The target was an ESPR domain-containing protein.

Target sequence: MTKNQKQQKKKQICKCVGKNAPTVLSPSELALAAVGSKARTALTGVAVAKTMNACVSEVIKYNSLNRL

Starting minibinder sequence: MKELFKIIMNMASEIIDGYIDIKDSVEELVGKEVDIEIGFLPIDEPNQVGIYFIVSLNGKESKSVEYTYSEVVDEEKRKKVIKKLVEMVKELEN

A model of the two together, with the target as the first chain:
């Protein structure tokens, strides 16, 4: 709806990403990403998908329910 | 590790901006508030993630539609997403 709602959602998501992003890849996936190969590119997509499901999809659902 | 976190935050920020534009545009075109669920799927392409949307109105949910990261974050490309979601909302109204 508003600029304030946009900023508030971004703050919530930033906190959530900081909490969740370090844990969404396994140790073996982290090792693959560290070597700077094509696997890093694919694992970035996996890490984004997992983190965004945990942090964006749920935050959006939560805010919609609270409006009701 | 620091670089990966930074990449995740940048992509998340761009997706959020795209989502806000989509939600605002869909609601303007249909004249009412609509719940738009967003979800994410890993895909086997560089710097890409799959994105799906489900619209909800009056306790009814649409089927999901899938797009790529590029289709959501690119201002021109997301016009297709907006048009499709408006169509789906109108189907739920009727």
């Amino acid at each position: 709806m508003t600029k304030n709602q946009k900023q508030q959602k971004k703050k919530q998501i930033c906190k959530c990403v900081g909490k969740n992003a370090p844990t969404v890849l396994s140790p073996s996936e982290l090792a693959l990403a560290a070597v700077g190969s094509k696997a890093r590119t694919a694992l970035t997509g996996v890490a984004v998908a997992k983190t965004m499901n945990a942090c964006v999809s749920e935050v959006i659902k939560y805010n919609s329910l609270n409006r009701l | 590790m620091k670089e990966l976190f930074k990449i995740i935050m940048n992509m998340a920020s761009e997706i959020i901006d795209g989502y806000i534009d989509i939600k605002d545009s869909v609601e303007e075109l249909v004249g009412k508030e609509v719940d738009i669920e967003i979800g994410f799927l890993p895909i086997d392409e560089p710097n890409q993630v799959g994105i799906y949307f489900i619209v909800s109105l009056n306790g009814k949910e649409s089927k999901s539609v899938e797009y790529t990261y590029s289709e959501v974050v690119d201002e021109e490309k997301r016009k297709k997403v907006i048009k499709k979601l408006v169509e789906m909302v109108k189907e739920l109204e009727n």

All structures and binding outcomes described here were computational predictions, and none was measured.

## Mutant 1: position 9

The binder received leucine in place of Met9, a first-helix residue that touched the target's Cys14 and Val17. Versus the starting design, this mutant was predicted to be the stronger binder, and it became the running best. Leu9 met target Val17 and Gly18, while binder Ile8 gained target Ala21 and binder Ile16 gained target Met52, suggesting that leucine let the helix settle more closely.

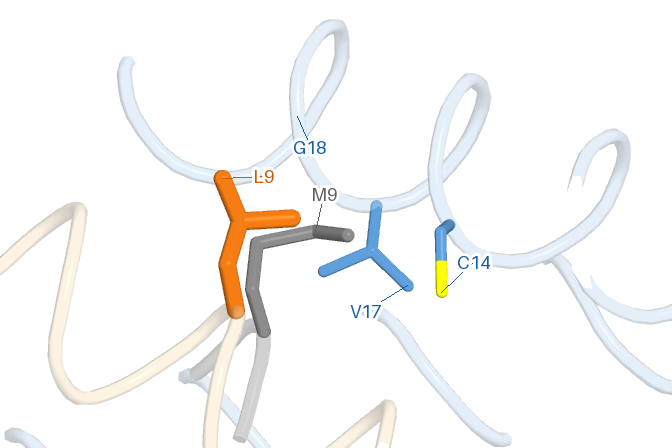
Leucine (orange) in place of Met9 (gray), with target Cys14, Val17 and Gly18 (blue). Dashes in these pictures mark polar contacts in a single prediction; the description keeps to bonds found in a majority of the models.

## Mutant 2: positions 40 and 49

Two binder strands were changed, with tyrosine in place of Phe40 and alanine in place of Val49. Phe40 had lain against target Ala49, Met52, Asn53 and Val56, its backbone hydrogen-bonded to Asn53; Val49 had touched target Gly45 and Val48. In predicted binding, the pair was a large step backward from the running best. No reliable complex emerged, and the two effects could not be separated.

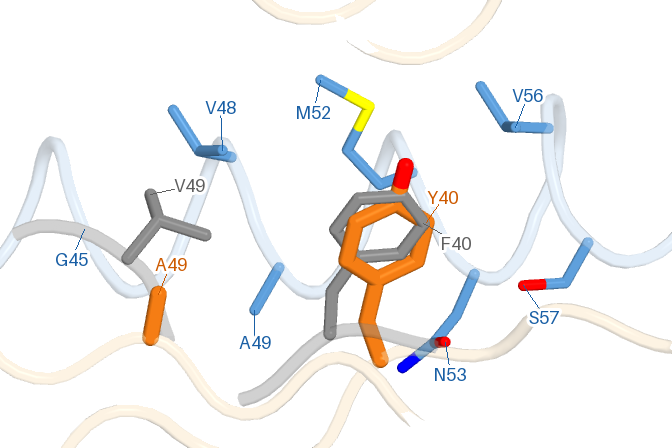
Tyrosine in place of Phe40 and alanine in place of Val49, with target residues including Val48, Ala49 and Met52.

## Mutant 3: positions 1 and 9

This mutant carried isoleucine in place of Met1, at the binder's tip beside target Leu30, and phenylalanine in place of Leu9, beside target Val17 and Gly18. When evaluated computationally, the changes hurt binding. Ile1 kept the same partner, but Phe9 met target Cys14 and Val17, and the contacts gained by binder Ile8 and Ile16 disappeared. The ring may have undone the closer fit, although neither change was tested alone.

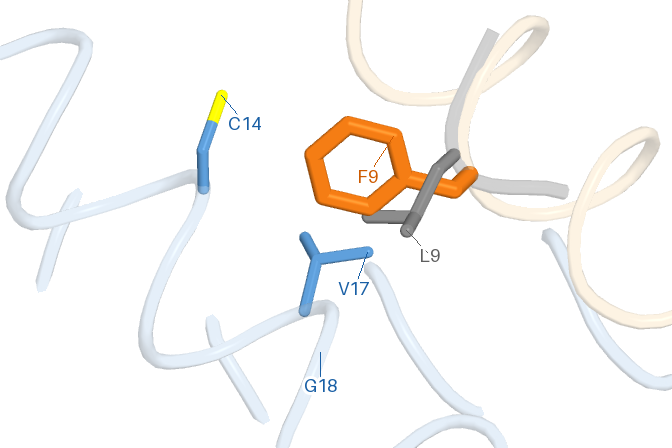
Phenylalanine in place of Leu9, with target Cys14, Val17 and Gly18.

## Mutant 4: position 12

Methionine was put in place of Ala12, where the binder's first helix faced target Val17 and Met52. This made predicted binding much weaker. The binder could not be placed with confidence, probably because a long side chain had no room where a methyl group had fitted.

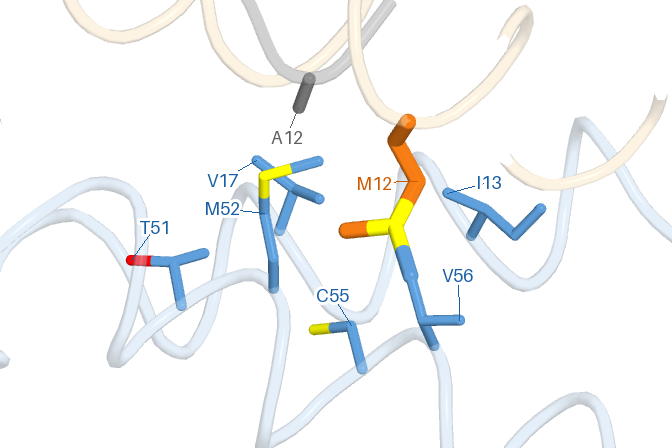
Methionine in place of Ala12, with target residues including Val17 and Met52.

## Mutant 5: positions 40 and 42

The binder's first strand took leucine in place of Phe40, which covered the patch around target Met52, and asparagine in place of Pro42, which touched target Val46 and Ala49. Versus the running best, this was expected to be a far weaker binder. No dependable arrangement was found; losing the ring, adding a polar amide against nonpolar residues, or both could have been responsible.

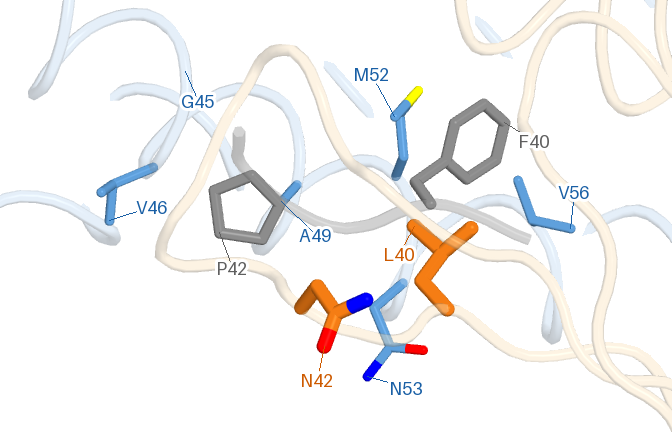
Leucine in place of Phe40 and asparagine in place of Pro42, with target residues including Val46, Ala49 and Met52.

## Mutant 6: position 17

Glutamate was tried in place of Asp17, which formed a salt bridge from the binder's first helix to target Lys10. In modelled binding, this was a major setback. Glu17 held no consistent contact, and the binder shifted, its Ala12 leaving target Val17. Since the charge was unchanged, the bridge apparently depended on side-chain length.

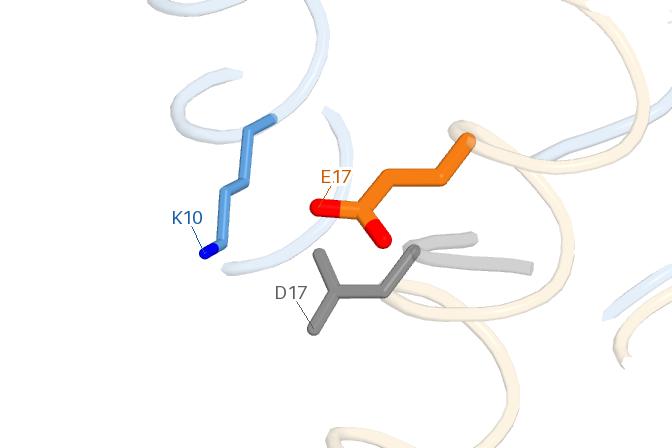
Glutamate in place of Asp17, with target Lys10.

## Mutant 7: position 11

The same helix received leucine in place of Met11, which rested on target Val48. The computed evaluation showed binding badly hurt. Leu11 touched target Met52 instead, and the binder moved, drawing its Phe5 away from target Ala21 and Pro22. A branched side chain may have fitted poorly where flexible methionine could adapt.

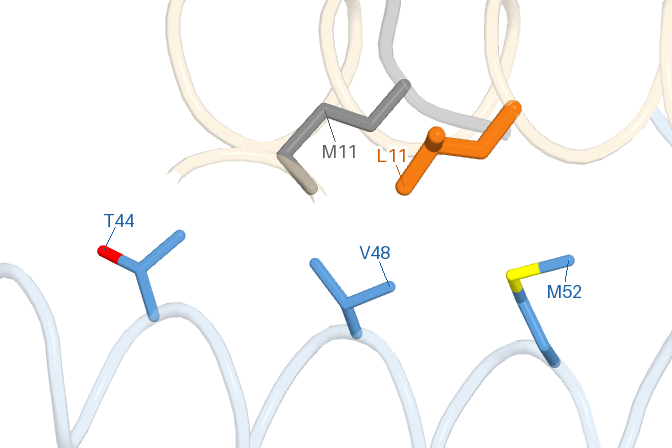
Leucine in place of Met11, with target Thr44, Val48 and Met52.

## Mutant 8: position 40

Serine in place of Phe40 altered the binder's strand where it met target Ala49, Met52, Asn53 and Val56. The change made expected binding far weaker. No trustworthy complex was obtained. Serine could in principle keep the backbone hydrogen bond, so the loss pointed to the large nonpolar ring as an anchor.

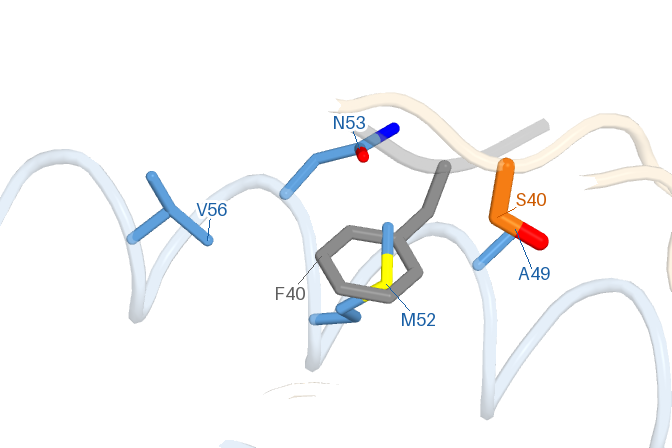
Serine in place of Phe40, with target Ala49, Met52, Asn53 and Val56.

## Mutant 9: position 8

Tyrosine was introduced in place of Ile8, a binder helix residue nestled among target Ala21, Ala47 and Val48. Against the running best, the mutant was predicted to bind much more weakly. Its placement was uncertain, plausibly because this nonpolar hollow could not accommodate a bulky ring bearing a hydroxyl.

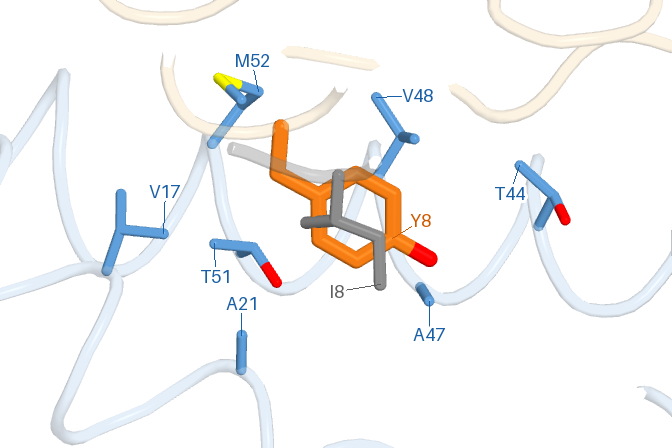
Tyrosine in place of Ile8, with target residues including Ala21, Ala47 and Val48.

## Mutant 10: positions 5 and 41

This binder combined leucine in place of Phe5, a helix residue against target Ala21 and Pro22, with phenylalanine in place of Leu41, a strand residue that only grazed target Ala49. In predicted binding, it fell far behind the running best. Leu5 met target Val17 as the binder shifted, and binder Ile16 lost target Lys10. Either change could have caused the movement.

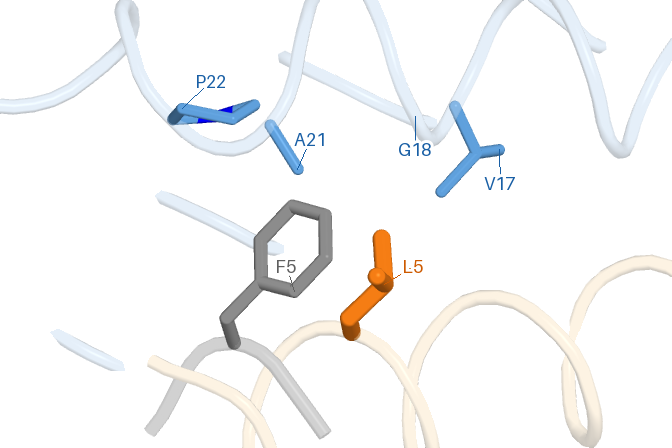
Leucine in place of Phe5, with target Val17, Gly18, Ala21 and Pro22.

## Mutant 11: position 38

The binder's first strand took methionine in place of Ile38, which scarcely reached target Val56. Binding was modelled, and the change hurt it. Met38 made the same marginal contact, so the contacts did not explain the loss.

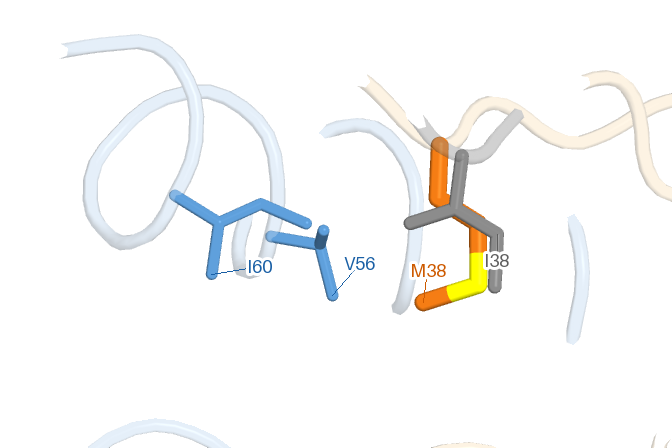
Methionine in place of Ile38, with target Val56 and Ile60.

## Mutant 12: position 49

Alanine was tested alone in place of Val49, which reached target Gly45 and Val48 from the binder's second strand. It made computed binding much weaker. The alanine had no lasting partner, and the binder moved, losing the hydrogen bond from its Ser13 to target Lys10. Valine's bulk probably helped seat the sheet against the target.

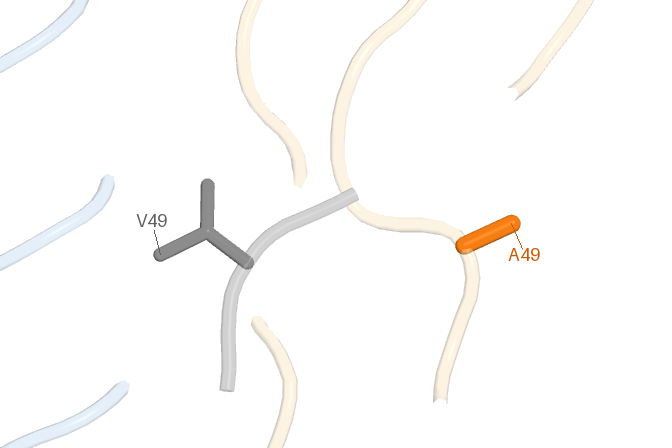
Alanine in place of Val49, with the old binder laid onto the new pose and no target residue near enough to draw.

## Mutant 13: position 4

Methionine was put in place of Leu4, which touched target Arg40 and Thr44 from early in the binder's first helix. Versus the running best, this was predicted to be the stronger binder, and the change was carried forward. Met4 kept both contacts and added target Ala33 and Leu43, probably through its longer reach. Binder Met1 also gained target Ala34, and binder Tyr19 and Lys23 met target Leu68.

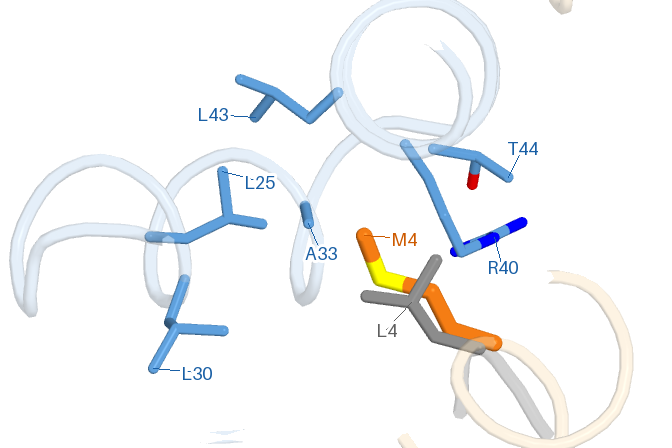
Methionine in place of Leu4, with target residues including Ala33, Arg40, Leu43 and Thr44.

## Mutant 14: position 38

Tyrosine was tried in place of Ile38, the binder strand residue that brushed target Val56. In expected binding, this was a long step back from the running best. Tyr38 made fuller contact with that valine, but the binder shifted and its Met4 lost target Ala33, Arg40 and Leu43. Accommodating the ring seemingly cost packing elsewhere.

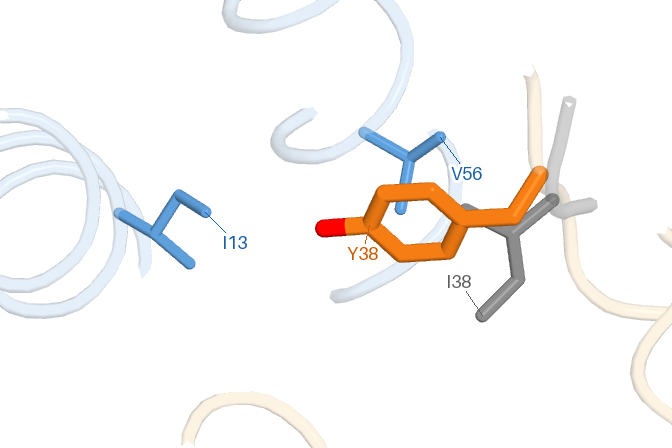
Tyrosine in place of Ile38, with target Ile13 and Val56.

## Mutant 15: position 5

The binder's first helix received valine in place of Phe5, which lay over target Ala21 and Pro22. On computational evaluation, the change hurt binding. Val5 retained both partners, but contacts elsewhere were rearranged, with binder Met1 losing target Ala34 and binder Met4 losing target Arg40. The broad ring may have positioned this end of the helix better than a smaller aliphatic group.

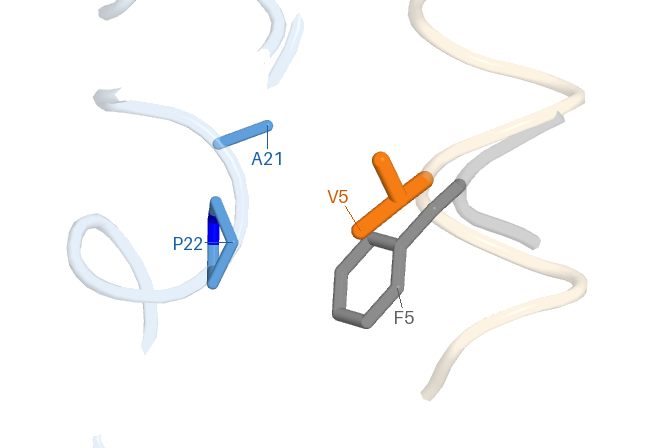
Valine in place of Phe5, with target Ala21 and Pro22.

## Mutant 16: positions 4 and 40

This binder had leucine in place of Met4, which touched target Ala33, Arg40, Leu43 and Thr44, and aspartate in place of Phe40, which covered the patch around target Met52. Together they made predicted binding far weaker. No credible complex resulted. Because earlier binders had docked with Leu4, exchanging the ring for a charge on a largely nonpolar surface was the likelier cause.

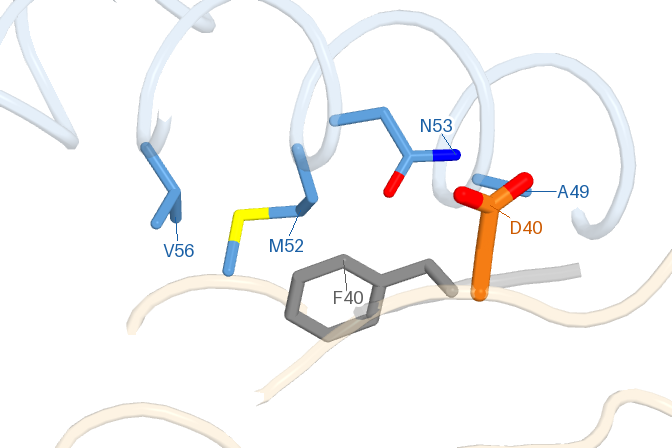
Aspartate in place of Phe40, laid onto the earlier design's pose, with target Ala49, Met52, Asn53 and Val56.

## Mutant 17: positions 20 and 46

The binder took tyrosine in place of Ile20, a helix residue against target Lys6, and histidine in place of Pro46, a loop residue without a stable target partner. Versus the running best, the mutant was predicted to bind more strongly, and both changes were kept. Tyr20 spread across target Met1, Lys6 and Lys9, whereas His46 remained unengaged. Binder Asp35 gained target Tyr62 and Asn63, and binder Tyr19 exchanged target Leu68 for Ile60. An aromatic ring can lie well along lysine's hydrocarbon chain, but neither change was isolated.

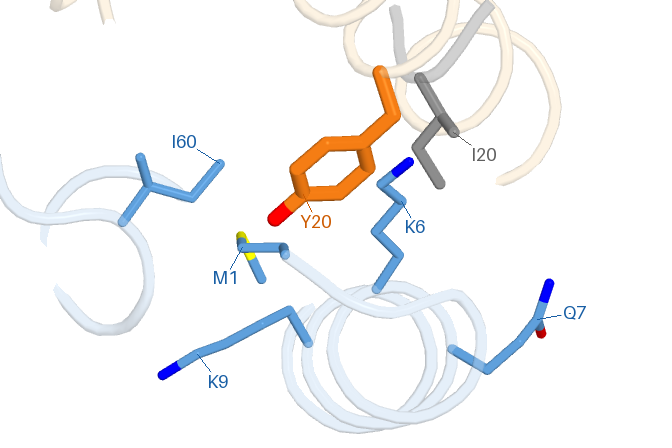
Tyrosine in place of Ile20, with target residues including Met1, Lys6 and Lys9.

## What the predictions favored

The best design overall was mutant 17, which carried Met4, Leu9, Tyr20 and His46 and was predicted to bind far better than the start.

Final sequence: MKEMFKIILNMASEIIDGYYDIKDSVEELVGKEVDIEIGFLPIDEHNQVGIYFIVSLNGKESKSVEYTYSEVVDEEKRKKVIKKLVEMVKELEN

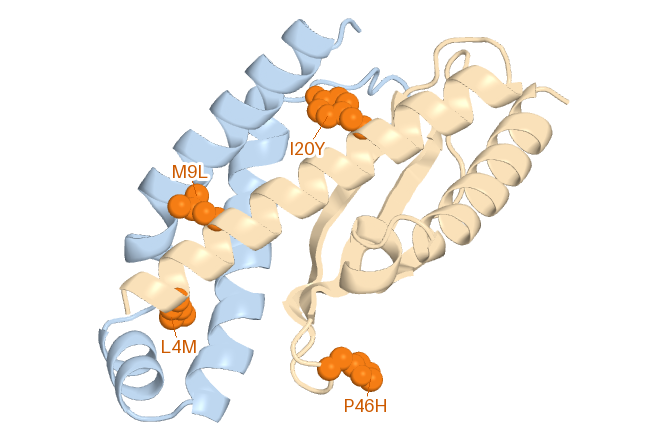
The final complex, with the target in pale blue, the binder in pale orange and side chains differing from the start as orange spheres.

The predictions favored a binder helix with a closely fitted nonpolar face: flexible methionines at 4 and 11, phenylalanine at 5, branched aliphatic residues at 8 and 9, and a small alanine at 12. Toward the target's lysines, they favored a short acidic side chain at binder position 17 and, in combination with His46, tyrosine at 20. On the binder's strands, they favored Phe40 against the patch around target Met52, supported by valine at binder position 49 and isoleucine at 38.

The binder changes to avoid, by these predictions, were added bulk at 8, 12 or 38, smaller side chains at 5 or 49, and small polar or charged residues at 40. Even conservative exchanges at 11 and 17 carried large predicted costs, suggesting that this target required a match in shape as well as chemistry.